Nanobody variants against a Desulfovibrionaceae carrier domain-containing protein

The starting design is a nanobody (VHH) modelled against a largely helical face of a carrier domain-containing protein from Desulfovibrionaceae. Every structure and outcome here comes from computation, with nothing measured in an assay.

Target: MDSLEIMDGVRGIVADIFECDPGTLSAETRLMTDLPCESIDLLEIGARLGQTFRVPVDDEAAFLRSLRYHVSCGGDPEAVIRREYPHLPPERVKALALSLADPDAAPQLCLGDIAAYIRAALPSA

Starting design: EVQLVESGGGLVQPGGSLRLSCAASGFNFRYSIMYWVRQAPGKGLEWVATIIIFGSGTYYVDSVKGRFTISRDNAKKSLYLQMNSLRAEDTAVYYCARLLSARRRRRLGLPGLGYRGQGTLVTVSS

Predicted starting complex, target first:
């Protein structure tokens, strides 16, 4: 399954839950600020992802739930994020480290982060 | 308006086959998890089969495995149930249904049963 197919599935699941046009969603869409996402919605997204892609979904990793905590524990933020979220591409890790230098930064989770988790969880082809 | 319209039921002899159809409208069918339930005379609802959004993921109650096949045509917004080797105990009203999100259930005050059609009757009798 290639990256476009993964993103289409992620987009479709999110669009169904939030009752929006999937064409308005992209890898850069932030779940917690661009959509009215609550904790119950993340649980449902995780369940549907697991069913759809037939992979185990660890919501800590898939939804970056402890991202701020890990960065706040000190050390090099980029190294910490890379260690805790190895599914994320290097460019995304750098962007996250830069954004979280602001202690008041908005929640950073985007659909692309979820797609990256699914890609890493799927069997290699 | 969400609409689900079942068809294809009828009277059939044991060992026969029927193909049920469900025409869907008013929602994004391609990205919806769909399922069939049935209600035998004087009984409660029984889940029969589920199909996920893509990747051909299908699930069946044990009593129909190997005899029934759920399928979908996203271009026609249609859900199907191919029923082979029918038995008297398969006699029921069959409904297609859409899995409701938790958000929609909360907004509508529904336990997830509000989006099924009128049903189509299948009678298996010798």

Numbering runs sequentially along each chain and follows no antibody scheme. In CDR1, Arg30 and Tyr31 meet target Asp8, and Ser32 hydrogen-bonds to target Asp16. In CDR2, Ile52, Ile53 and Phe54 gather around target Thr52. CDR3 forms salt bridges from Arg98 to target Asp16, from Arg103 to target Asp41, and from Arg104 and Arg107 to target Glu19. Each round makes one swap in the parent, the best design so far.

The predicted binding verdict on Y59D is improved. Binder Tyr59 only grazes target Gln51 and Arg54, whereas Asp59 forms a salt bridge with Arg54, the likely source of the gain. Elsewhere, binder Leu99 settles against target Arg48, and binder Ser32 loses its hydrogen bond. Asp59 is kept.

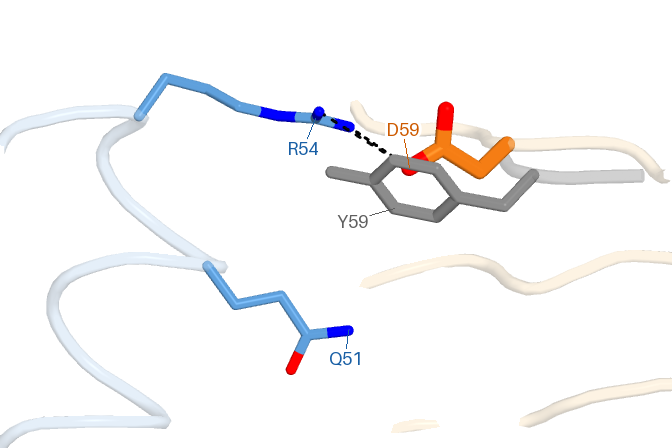
Y59D beside target Gln51 and Arg54, with the old side chain gray, the new one orange and target residues blue. Dashes in these pictures mark polar contacts in a single prediction; the text goes by what most predictions agree on, which may be fewer bonds.

As a variant of the parent, I53T is predicted to be a far weaker binder. Binder Ile53 rests against target Gly9 and Thr52, and with threonine the complex cannot be placed reliably. A smaller, more polar side chain probably suits this patch poorly.

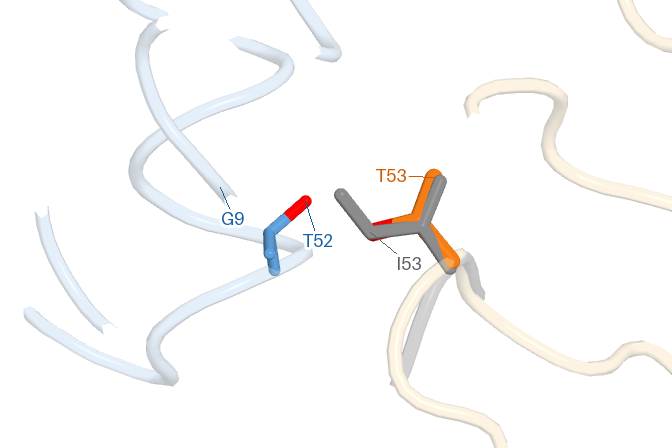
I53T with target Gly9 and Thr52.

The computed summary for I53R is a large setback. Again no trustworthy pose emerges, so it is only an inference that a long, charged side chain cannot replace the isoleucine's nonpolar packing. The parent stands.

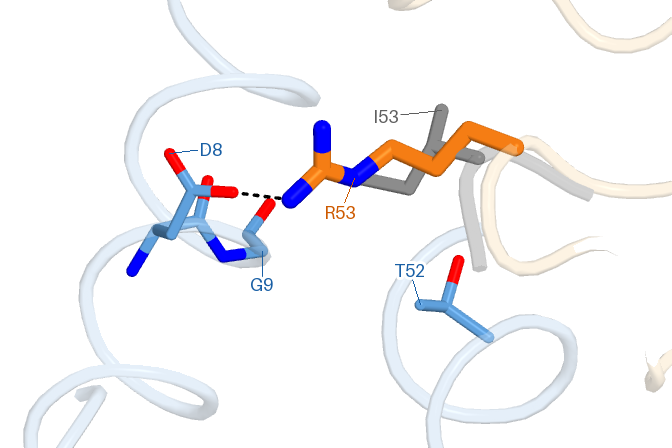
I53R with target Asp8, Gly9 and Thr52.

Following D59Q, predicted affinity decreases relative to the parent. Neutral glutamine only brushes target Arg54, and binder Ile53 and Leu99 lose their packing against target Gly9 and Arg48, respectively. This suggests that charge matters here more than polarity alone, and Asp59 stays.

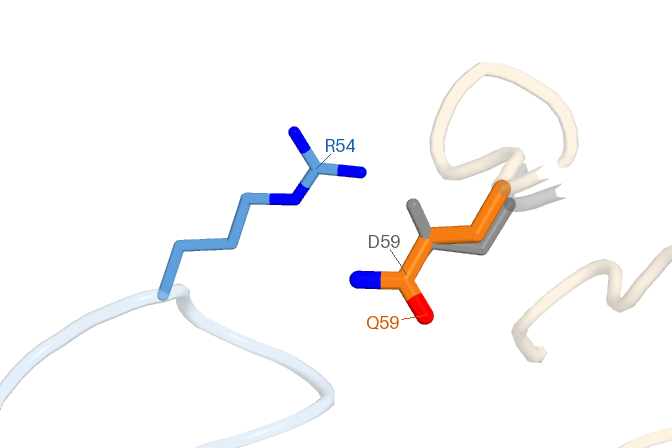
D59Q with target Arg54.

For I52Y, the modelled verdict is improved binding. Binder Ile52 lies against target Gln51 and Thr52, while tyrosine keeps only Gln51, and binder Leu99 comes off target Arg48. These contacts do not explain the gain. Tyr52 goes into the parent.

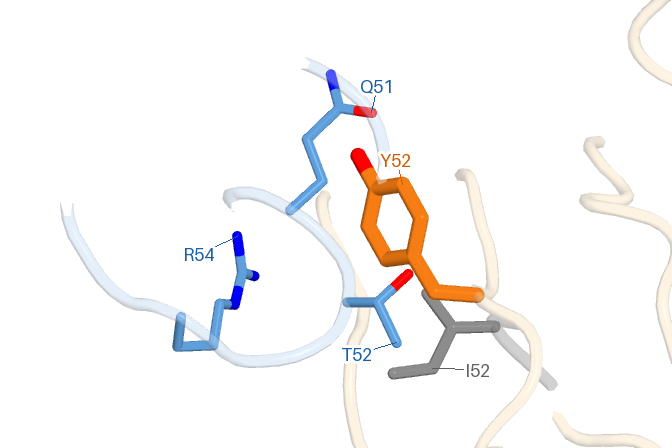
I52Y with target Gln51, Thr52 and Arg54.

The Y52L variant is expected to bind far more weakly than its parent. Leucine restores packing against target Thr52, but the salt bridge from binder Asp59 to target Arg54 disappears. That indirect loss may outweigh the local contact, and the swap is dropped.

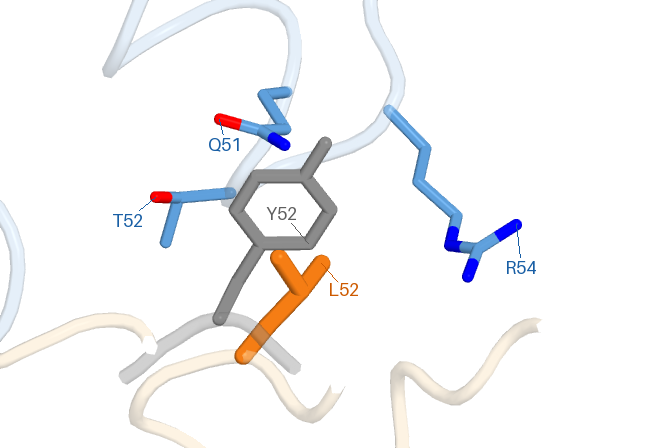
Y52L with target Gln51, Thr52 and Arg54.

The round with I53L sums up as a predicted improvement. Where isoleucine presses against target Gly9 and Thr52, leucine sits lightly among target Gly9, Gly12, Ile13 and Thr52. It stays hydrophobic but branches farther from the backbone, which may fit better, although such faint contacts do not establish why. Leu53 is carried forward.

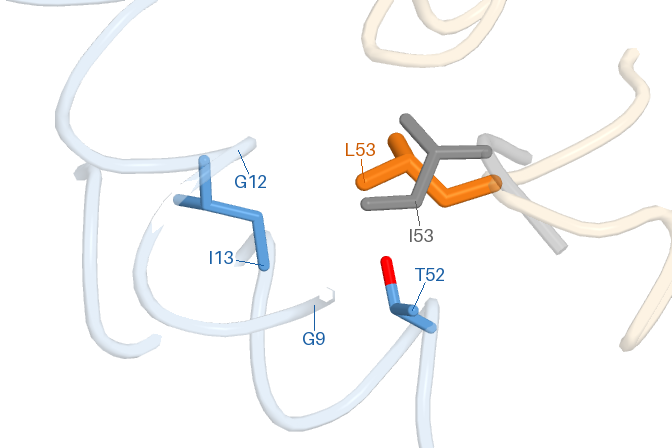
I53L with target Gly9, Gly12, Ile13 and Thr52.

After L99F, computed affinity is roughly maintained. Binder Leu99 skims target Asp16 and Arg48 in this parent, and the larger phenylalanine lies against Arg48. The closer contact brings no clear benefit, so Leu99 remains.

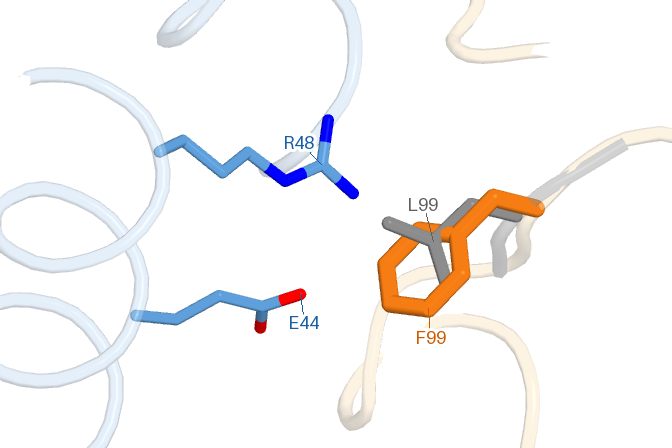
L99F with target Glu44 and Arg48.

The verdict on G57E is that predicted binding holds about steady. Binder Gly57 hardly reaches target Arg54, while glutamate leans on it, and binder Tyr52 picks up target Thr52. Despite the opposite charges, no new salt bridge appears. The parent keeps its glycine.

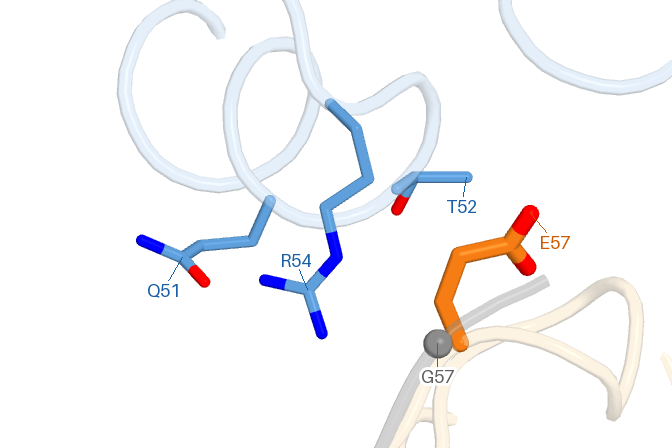
G57E with target Gln51, Thr52 and Arg54.

As a variant of the parent, Y52A is a stronger binder in the prediction. Alanine contacts target Thr52 as well as Gln51, while binder Leu53 now packs against target Ile13 and binder Leu99 against target Arg48. Removing the ring may let its neighbours settle, but size alone cannot be the rule, since tyrosine outranks both isoleucine and leucine. Ala52 is kept.

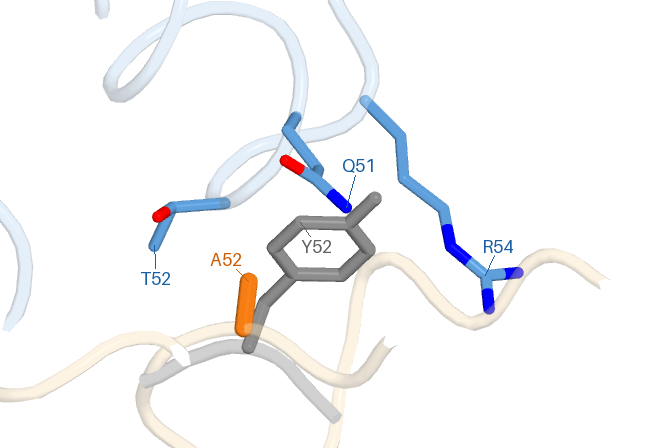
Y52A with target Gln51, Thr52 and Arg54.

L53N comes out as a large predicted setback. Asparagine trades packing against target Ile13 for a hydrogen bond to target Thr52. Binder Tyr31 loses its packing against target Asp8, and binder Ser56 its hydrogen bond to the Thr52 backbone. Binder Arg104 gains a salt bridge and a hydrogen bond with target Asp16, but the new polar contacts apparently cannot make up for the losses. Leu53 stays.

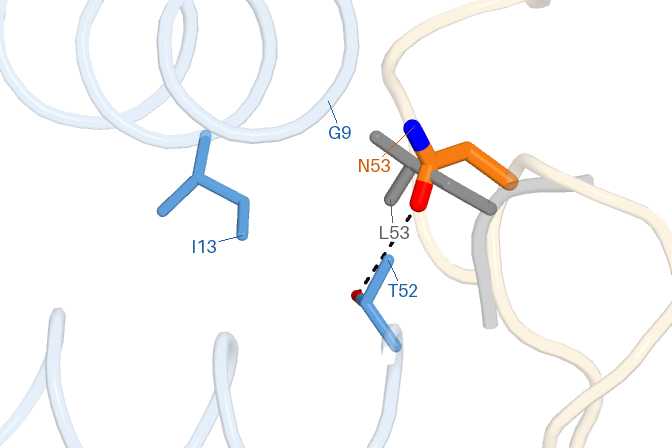
L53N with target Gly9, Ile13 and Thr52.

With L53K, expected affinity falls far below the parent's. In place of leucine's contact with target Ile13, there is no dependable pose to inspect. Lysine is set aside like the other polar or charged residues tried here, consistent with a site that needs a nonpolar side chain.

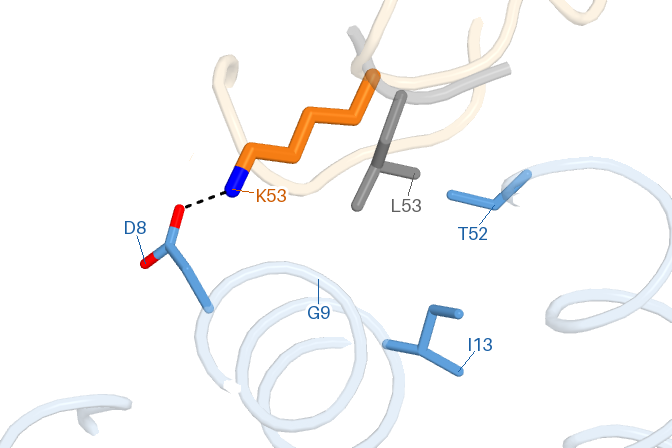
L53K with target Asp8, Gly9, Ile13 and Thr52.

The computed verdict on Y31E is greatly worsened binding. Binder Tyr31 hydrogen-bonds to target Asp8 and lies across target Asp8, Gly12 and Pro22, whereas the glutamate variant's placement is uncertain. Losing the ring and bringing a negative charge near Asp8 could both contribute. Tyr31 is retained.

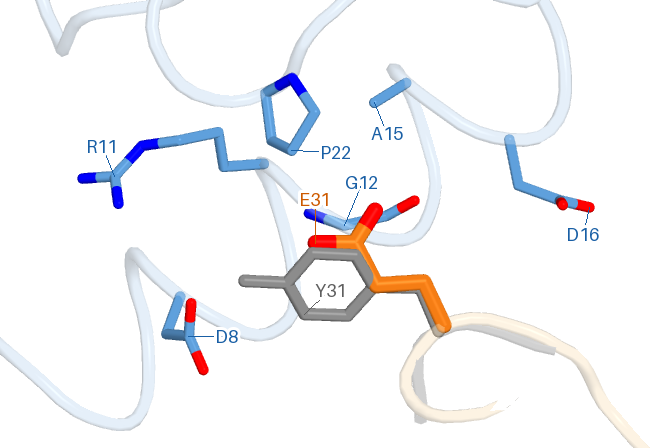
Y31E laid onto the parent's pose, with nearby target residues including Asp8, Gly12 and Pro22.

The G57N variant is modelled as a weaker binder than the parent. Binder Gly57 now hydrogen-bonds through its backbone to target Gln51. Asparagine instead bonds to the target Thr52 backbone and touches target Arg54, while binder Ser56 loses its own bond to Thr52. The new contacts seem to displace a better arrangement, and glycine stays.

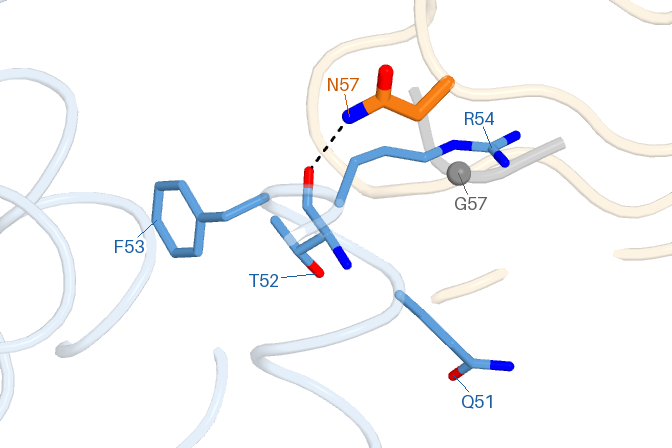
G57N with target Gln51, Thr52, Phe53 and Arg54.

The summary for T50E is a predicted setback. Binder Thr50 scarcely meets target Gln51, and the longer glutamate hydrogen-bonds to it. However, binder Ser56 loses its bond to target Thr52 and binder Leu99 leaves target Arg48, which probably costs more than the new bond provides. The parent is unchanged.

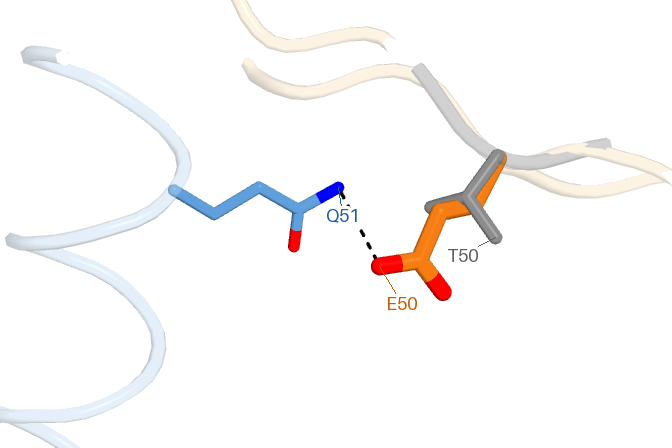
T50E with target Gln51.

Following R103N, predicted affinity decreases against the parent. Binder Arg103 lies on target Phe18, hydrogen-bonds to the backbone of target Pro36 and pairs with target Asp41. Asparagine manages only a hydrogen bond to Asp41, presumably for lack of reach and charge. Arg103 remains.

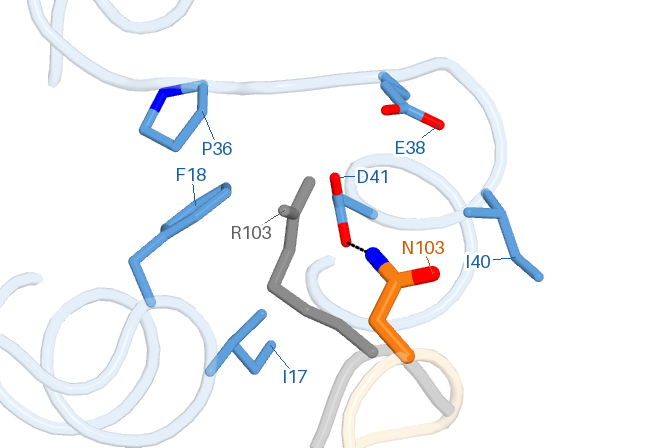
R103N with nearby target residues including Phe18, Pro36 and Asp41.

The best design overall is the start with I52A+I53L+Y59D, all in CDR2. It is predicted to bind far better than the start, and its interface is modelled with confidence.

Final design: EVQLVESGGGLVQPGGSLRLSCAASGFNFRYSIMYWVRQAPGKGLEWVATIALFGSGTDYVDSVKGRFTISRDNAKKSLYLQMNSLRAEDTAVYYCARLLSARRRRRLGLPGLGYRGQGTLVTVSS

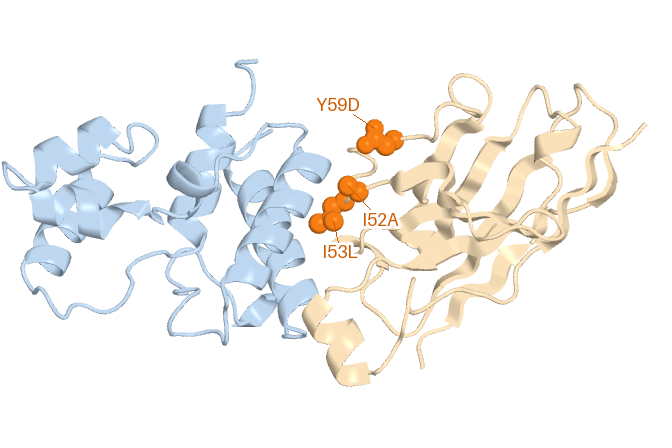
The whole final complex, with the target pale blue, the binder pale orange and the side chains that differ from the start as orange spheres.

On this target, the predictions favor a hydrophobic side chain at binder position 53, with leucine against target Ile13 the best of those tried. Beside it, binder Phe54, never varied, covers target Met1, Gly9, Thr52 and Phe53. Alanine does best at binder position 52, though with no simple size trend. Aspartate is preferred at binder position 59, probably for its charge near target Arg54, although that salt bridge is not among the final model's contacts.

The predictions also favor keeping binder Tyr31 as a hydrogen-bonding ring at target Asp8, and binder Arg103 as a long cation reaching target Asp41. Binder Arg98, Arg104 and Arg107 match the acidic target Asp16 and Glu19, but are untested. The swaps to avoid in the binder are polar or charged residues at 53, glutamate at 31, leucine at 52, and changes at 50 or 57 that gain one hydrogen bond while breaking the one from binder Ser56 to target Thr52.